Scientist: The target is an HPF/RaiA family ribosome-associated protein from Lysobacter.

Target sequence: MRIEINHDKNIQFDESVERHVRQTLDNTLARFADQVTRVEVHLHDKNAERRGANDRQCLLEAKVEGRPPLAVSDDADSIGAAITGAAKKLQRRLDTDLGRLH

Starting minibinder: MTLSELLDKHPDEVKEAAQNALSGYKSYKKTRKANGGSEPSEAVFQAYFDMLDDDIPDNPELIEAAKEYLRQGYEELKAEQ

Predicted structure:
């Protein structure tokens, strides 16, 4: 499973954030690793001078072998929480689409 | 109740949710283009569209109003190309 990470200029992206993304996706999607060939990650900061609104956003676009792409997005107060939430949404979508063969 | 009537009652809440989703889509499209990628798949827009179910309190009428607002913004972006 190939993970490509993209982010806005105003996102503080370092080795700690990259490790968190890769570990979260590897752990959360482990059951689908043979079917999901690529995950594109986009981290977005909505330029939050806002009053504590969820201003960090993570989009995941998954390339699934033999199927149309899936994509999910989640907002949170931190980039770490947005990544975790988006990964859980993606896991749930993959369970629905791929996991119930009987 | 019409979309116009819903927006008049709760314009900031509905607009903010839809604008946040549209901002994310614009950012993804821009970054993907800068990296030499193709147009985002329909699944990407659908992801931002579905996010409104999570961002707006359990109120189907407000959720549908925000979704229609986002859809109109998306069509405007496509028309600019």
């Amino acid at each position: 499973m190939r993970i490509e990470i993209n982010h806005d200029k105003n996102i503080q992206f370092d080795e700690s954030v990259e490790r968190h993304v890769r570990q979260t996706l590897d752990n959360t999607l482990a059951r689908f690793a043979d079917q999901v060939t690529r995950v594109e990650v986009h981290l977005h900061d909505k330029n939050a001078e806002r009053r504590g609104a969820n201003d960090r956003q993570c989009l995941l676009e998954a390339k699934v072998e033999g199927r149309p792409p899936l994509a999910v997005s989640d907002d949170a107060d931190s980039i770490g929480a947005a990544i975790t939430g988006a990964a859980k949404k993606l896991q749930r979508r993959l369970d629905t689409d791929l996991g119930r063969l009987h | 109740m019409t979309l116009s009537e819903l927006l008049d009652k709760h314009p900031d809440e509905v607009k903010e949710a839809a604008q946040n989703a549209l901002s994310g889509y614009k950012s993804y499209k821009k970054t993907r283009k800068a990296n030499g990628g193709s147009e985002p798949s329909e699944a990407v827009f659908q992801a931002y569209f579905d996010m409104l179910d999570d961002d707006i309190p359990d109120n189907p009428e407000l959720i549908e109003a925000a979704k229609e607002y986002l859809r109109q913004g998306y069509e405007e972006l496509k028309a600019e190309q």

All structures and binding outcomes here come from computation, and none has been measured.

The first variant swaps binder Met51 to Tyr in helix 2, where the methionine rests against target Ser73, Asp74 and Asp75. What happens?

Colleague: The swap is predicted to diminish binding, and no reliable bound arrangement emerges. A rigid ring may fit poorly against this strand. The starting design remains the running best.

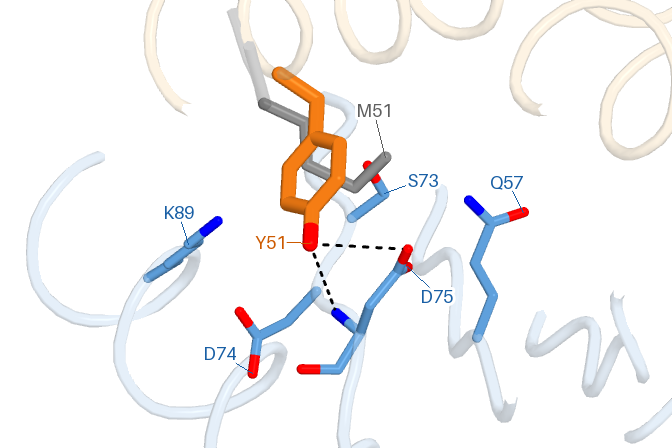
Binder Met51 to Tyr near target Ser73, Asp74 and Asp75, with the old side chain gray, the new one orange and target residues blue. Throughout, dashed lines are the polar contacts of just the one model drawn; the text goes by what most predictions agree on, which may be fewer bonds.

Scientist: What about binder Ser23 to Asp, in helix 1? The serine hydrogen-bonds to target His44.

Colleague: Predicted binding is essentially unchanged, so Ser23 stays. Aspartate only grazes His44, which suggests that this hydrogen bond contributes little.

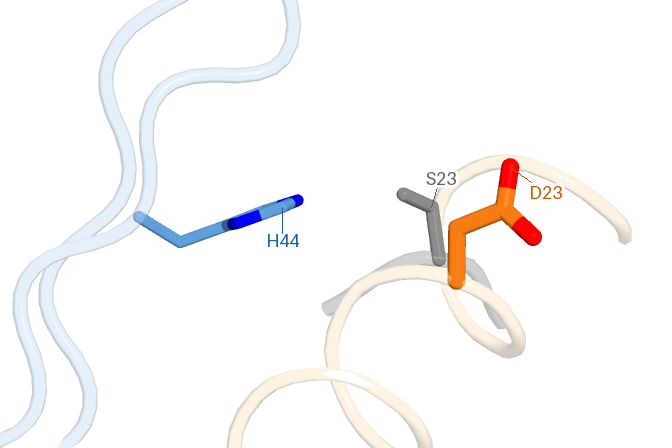
Binder Ser23 to Asp beside target His44.

Scientist: Next, the binder takes Glu16 to Lys, Arg32 to Met, Ala47 to His and Asp54 to Arg. The three charged originals form salt bridges with target Arg50, Glu61 and Lys89, respectively, while the alanine sits against target Ala71 and Val72.

Colleague: The modelled interface deteriorates, and the binder cannot be placed with confidence. Lost charge pairs or crowding by histidine could be responsible, but the swaps cannot be separated.

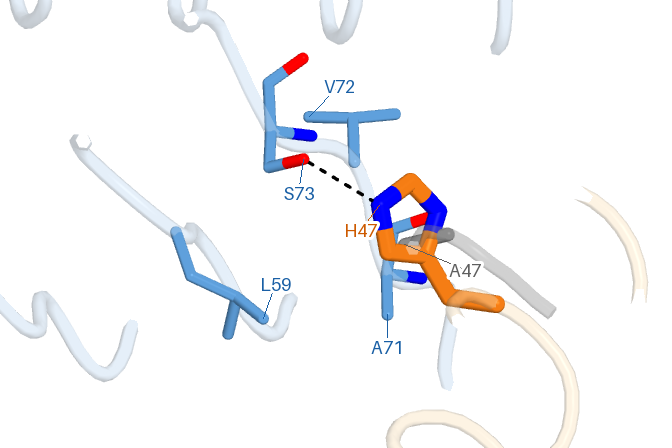
Binder Ala47 to His near target Leu59, Ala71, Val72 and Ser73.

Scientist: And binder Phe45 to Lys? This helix 2 residue has no consistent contact with the target.

Colleague: It is predicted to boost binding and becomes the running best. Lysine has no consistent contact either, although binder Asn20 gains a backbone hydrogen bond with target Gln57. The contacts offer no direct explanation.

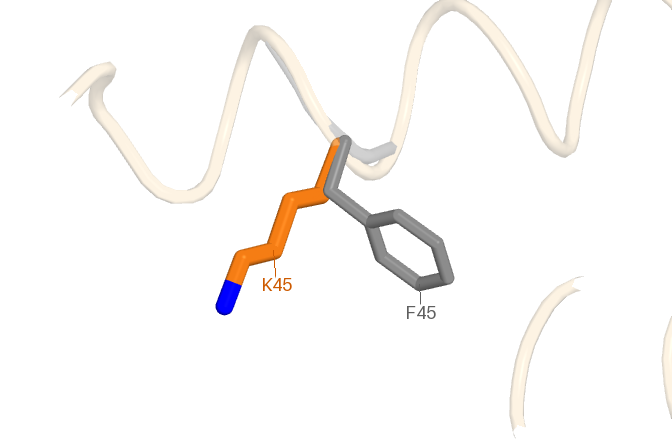
Binder Phe45 to Lys, with no target residue near enough to draw.

Scientist: Suppose binder Tyr28 to Phe comes with Ala47 to Phe. The tyrosine, in helix 1, lies against target Glu40, His42 and Leu59 and hydrogen-bonds to Glu61. The alanine meets target Ala71 and Val72.

Colleague: The modelled interface deteriorates sharply, leaving no trustworthy pose. One swap removes a hydroxyl and the other adds a ring at a close contact. This pair alone cannot tell us which matters.

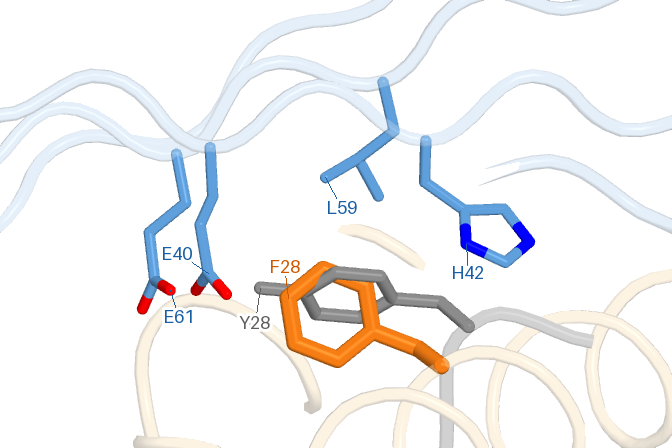
Binder Tyr28 to Phe near target Glu40, His42, Leu59 and Glu61.

Scientist: How about binder Tyr28 to Ala, Arg32 to Asp, Ala43 to Gly and Met51 to Lys? The tyrosine and arginine both engage target Glu61, the alanine skims target Pro69, Leu70 and Ala71, and the methionine covers target Ser73 through Asp75.

Colleague: Together they are predicted to diminish binding. Lys51 makes a salt bridge with target Asp75, but Ala28 scarcely reaches target His42 and Leu59, Gly43 makes only glancing contact, and Asp32 brings negative charge near target Glu40. Lost packing and repulsion may outweigh the new bridge.

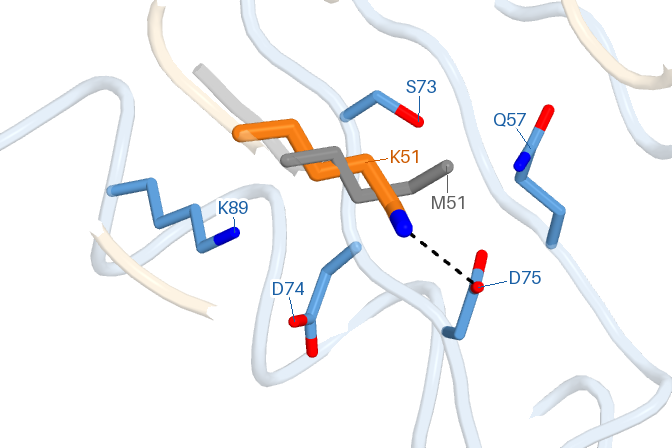
Binder Met51 to Lys near target Ser73, Asp74 and Asp75.

Scientist: Now take binder Pro11 to Ala with Tyr28 to Phe. The proline, in helix 1, has no regular target partner, and the tyrosine has its ring contacts and its bond to target Glu61.

Colleague: The modelled interface improves, and both swaps join the running best. Phe28 still lies against target Glu40, His42 and Leu59, so the hydroxyl looks dispensable. Alanine may suit the helix better than proline, though neither swap earns separate credit. Suspicion for the earlier double-phenylalanine result shifts to binder position 47.

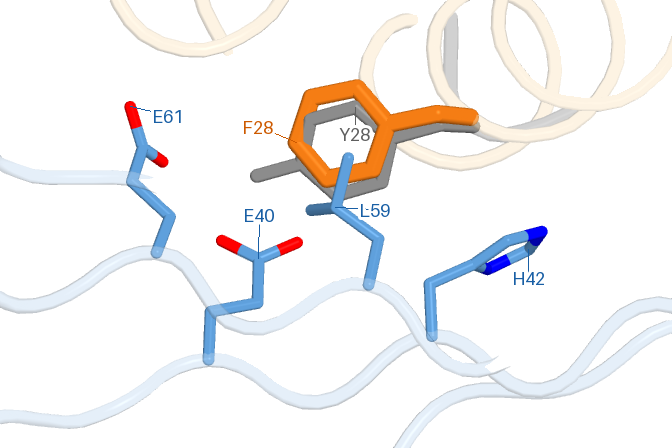
Binder Tyr28 to Phe beside target Glu40, His42, Leu59 and Glu61.

Scientist: What does binder Ser27 to Ala do? This helix 1 serine hydrogen-bonds to target Asp8, His42 and His44, and also nestles against His44.

Colleague: That swap is predicted to diminish binding greatly. Alanine still touches His44 but makes none of those bonds, and binder Ser23 loses its own bond to that histidine. The small hydroxyl probably anchors helix 1 to this polar patch.

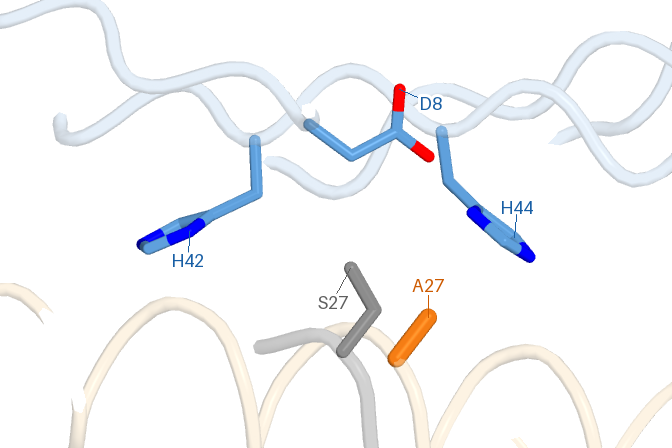
Binder Ser27 to Ala near target Asp8, His42 and His44.

Scientist: Consider binder Phe28 to Val, Met51 to Leu, Asp54 to Glu and Ile56 to Phe. The first touches target Glu40, His42 and Leu59, the second spans target Ser73 through Asp75, and the third pairs with target Lys89. The isoleucine, in a loop, has no stable target contact.

Colleague: The combination is predicted to boost binding, and all four carry forward. Val28 touches target His42, Leu51 meets target Ser73 and Asp75, and Glu54 keeps the Lys89 bridge despite nearby target Asp74. Phe56 finds no steady partner. Binder Val44 regains contact with target Leu59, while binder Ser27 loses its bonds to both histidines. The helices may settle better overall, but no single swap can be credited.

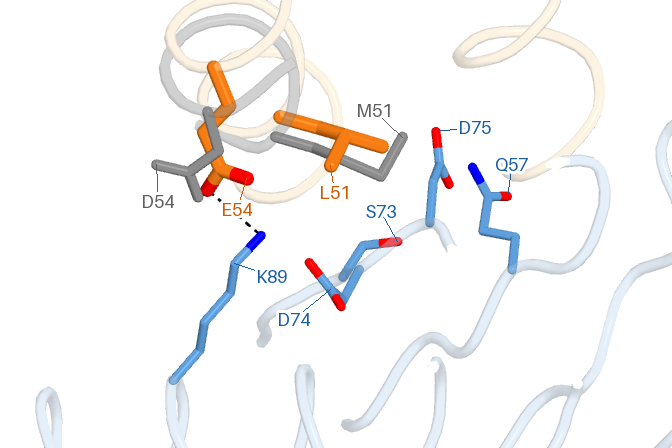
Binder Met51 to Leu and Asp54 to Glu near target Ser73, Asp74, Asp75 and Lys89.

Scientist: And binder Leu77 to Tyr, in helix 3, where the leucine makes no lasting target contact?

Colleague: The modelled interface improves, making this the running best. Tyrosine also lacks a lasting contact. Elsewhere, binder Ser27 recovers its bond to target His42, binder Arg32 leans on target Glu40, and binder Ser41 adds a backbone bond with target Glu61. The effect is presumably indirect, perhaps through how the helices pack together.

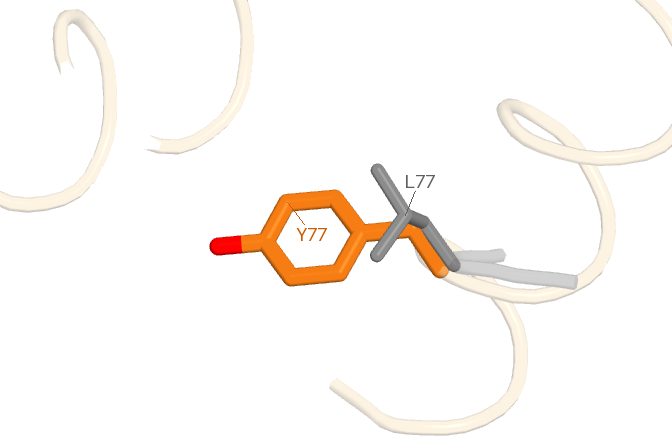
Binder Leu77 to Tyr, with no target residue within drawing range.

Scientist: What about binder Glu54 to Trp? The glutamate pairs with target Lys89 but sits near the like-charged target Asp74.

Colleague: Here the modelled interface deteriorates. Tryptophan merely brushes Lys89, so the salt bridge seems to be worth more than any relief from repulsion.

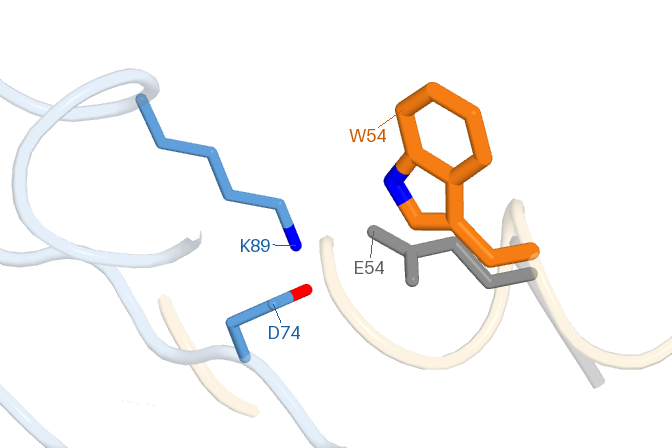
Binder Glu54 to Trp beside target Asp74 and Lys89.

Scientist: Another variant combines binder Ser41 to Lys, Ala43 to Tyr, Ala47 to Gly and Glu54 to Gln. The serine bonds to target Glu61 and touches Pro69, the alanines cover target Leu70 through Val72, and the glutamate bridges to target Lys89.

Colleague: It is predicted to diminish binding severely. Tyr43 bonds to target Glu61, Gly47 makes a backbone bond with target Ser73, and Gln54 bonds to target Asp74 and Lys89. However, Lys41 disengages and the salt bridge disappears. Those losses, perhaps with a helix loosened by glycine, may outweigh the added hydrogen bonds.

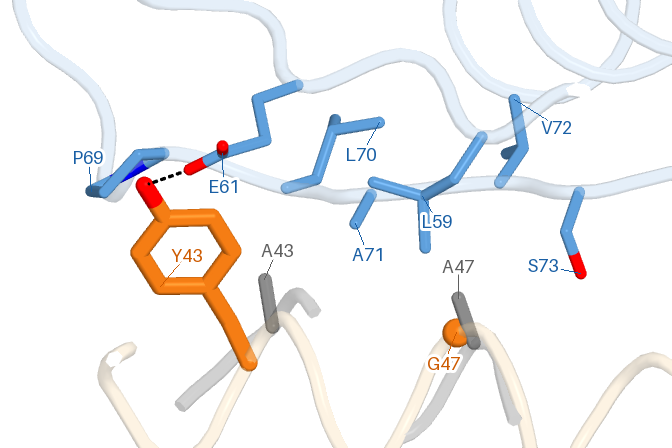
Binder Ala43 to Tyr and Ala47 to Gly near target Glu61 and Pro69 through Ser73.

Scientist: What happens with binder Ala47 to Phe alone? The alanine still sits against target Ala71 and Val72.

Colleague: The modelled interface deteriorates drastically, with no dependable docking arrangement. Helix 2 probably approaches the target strand so closely that a methyl group fits and a ring cannot. That would also account for the double-phenylalanine result.

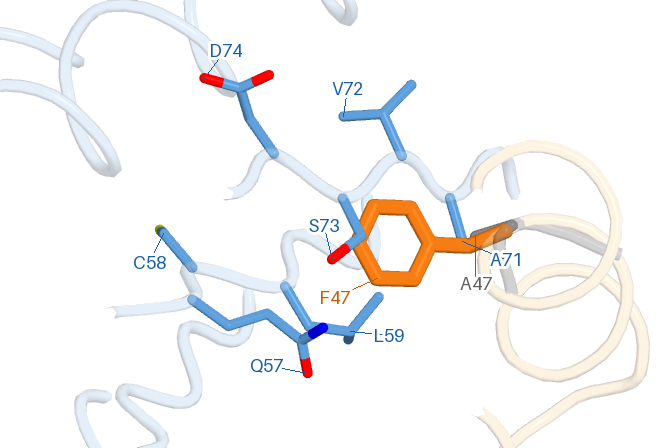
Binder Ala47 to Phe, laid onto the earlier design's pose, near target Leu59, Ala71, Val72 and Ser73.

Scientist: And binder Arg32 to Phe? In the running best, this helix 1 arginine forms salt bridges with target Glu40 and Glu61.

Colleague: The swap is predicted to diminish binding. Phenylalanine rests against target Glu40 and His42, and binder Ser27 loses its bond to that histidine. A neutral ring is probably a poor substitute for positive charge beside two carboxylates.

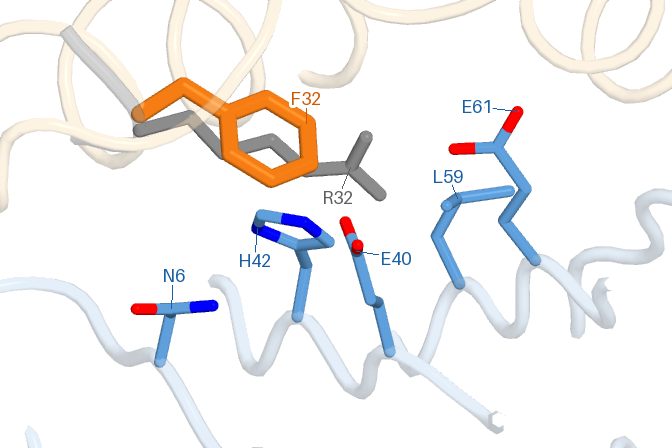
Binder Arg32 to Phe near target Glu40, His42 and Glu61.

Scientist: How does binder Ser41 to Ile fare? This loop serine touches target Pro69 and makes both backbone and side-chain hydrogen bonds with target Glu61.

Colleague: With isoleucine, the modelled interface deteriorates. The new residue holds no steady contact, and binder Val44 also loses touch with Glu61. Since lysine disengaged here too, the loop likely needs a small polar residue to reach that carboxylate properly.

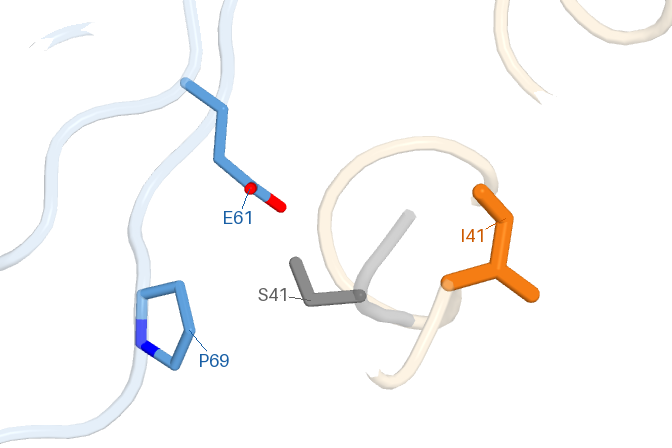
Binder Ser41 to Ile beside target Glu61 and Pro69.

Scientist: Take binder Val28 to His with Ala47 to Asn. The valine now contacts target His42 and Leu59, and the alanine contacts target Ala71 and Val72.

Colleague: The pair is predicted to diminish binding by a wide margin. Both residues keep those partners, and Asn47 adds hydrogen bonds to target Ser73, yet binder Leu51 comes away from target Ser73 and Asp75. The larger asparagine may prop helix 2 off the strand, although the histidine could also contribute.

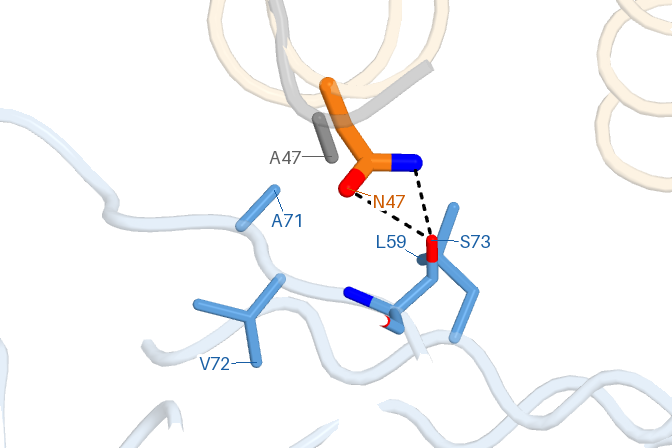
Binder Ala47 to Asn near target Leu59, Ala71, Val72 and Ser73.

Scientist: What about binder Ser23 to His with Thr31 to His, both in helix 1? The serine now only grazes target His44, while the threonine lies against target Asn6 and His42.

Colleague: The modelled interface deteriorates. His31 keeps that packing and bonds to target Glu4 and Asn6, while His23 skims target Asp8 and Asp45. Between them, binder Ser27 loses its bonds to target Asp8 and His42 and its packing against His44. Bulkier neighbours may displace that serine.

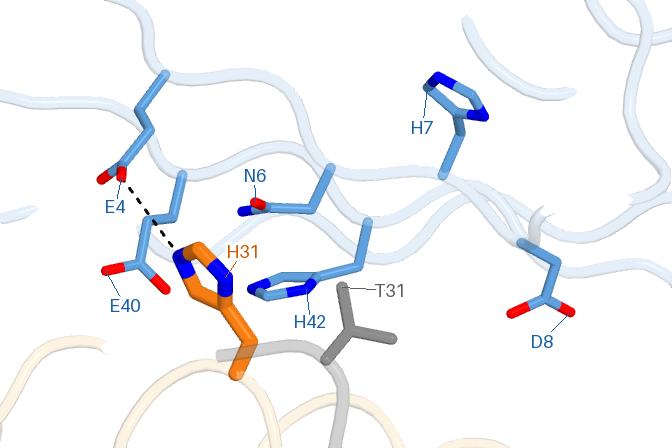
Binder Thr31 to His near target Glu4, Asn6, Asp8 and His42.

Scientist: Which design comes out best overall?

Colleague: The running best that gained Tyr77. Relative to the start, it carries Pro11 to Ala, Tyr28 to Val, Phe45 to Lys, Met51 to Leu, Asp54 to Glu, Ile56 to Phe and Leu77 to Tyr. Together these are predicted to boost binding greatly, with a confidently modelled interface.

Final sequence: MTLSELLDKHADEVKEAAQNALSGYKSVKKTRKANGGSEPSEAVKQAYFDLLDEDFPDNPELIEAAKEYLRQGYEEYKAEQ

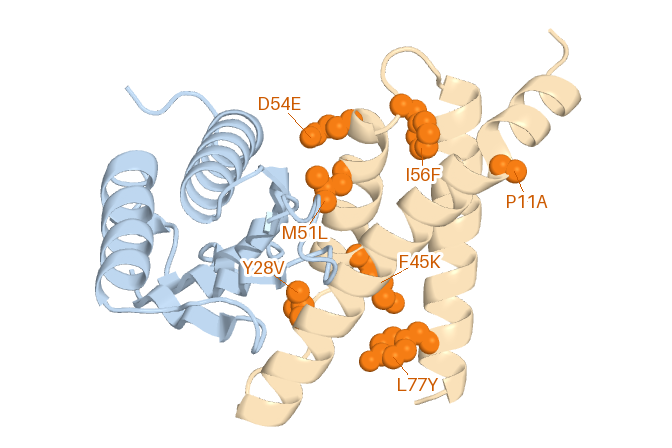
The whole final complex, with the target pale blue, the binder pale orange and side chains that differ from the start as orange spheres.

Scientist: So what does this target want from a binder?

Colleague: The predictions favor two helices lying close against the target's strands. On binder helix 1, they favor the Ser27 hydroxyl facing target Asp8, His42 and His44, a hydrophobic residue such as Val28 over target His42 and Leu59, and positive Arg32 beside target Glu40 and Glu61. In the binder's loop, small, polar Ser41 also holds Glu61.

On helix 2, they favor tiny Ala47 against target Ala71 and Val72, an aliphatic residue such as Leu51 over target Ser73 and Asp75, and an acid at position 54 for target Lys89. Swaps away from the interface, such as binder Lys45 and Tyr77, can help the modelled fit too.

They disfavor enlarging binder Ala47, putting aromatic rings at positions 32, 51 or 54, and crowding Ser27. New hydrogen bonds do not appear to compensate when these existing contacts are disturbed.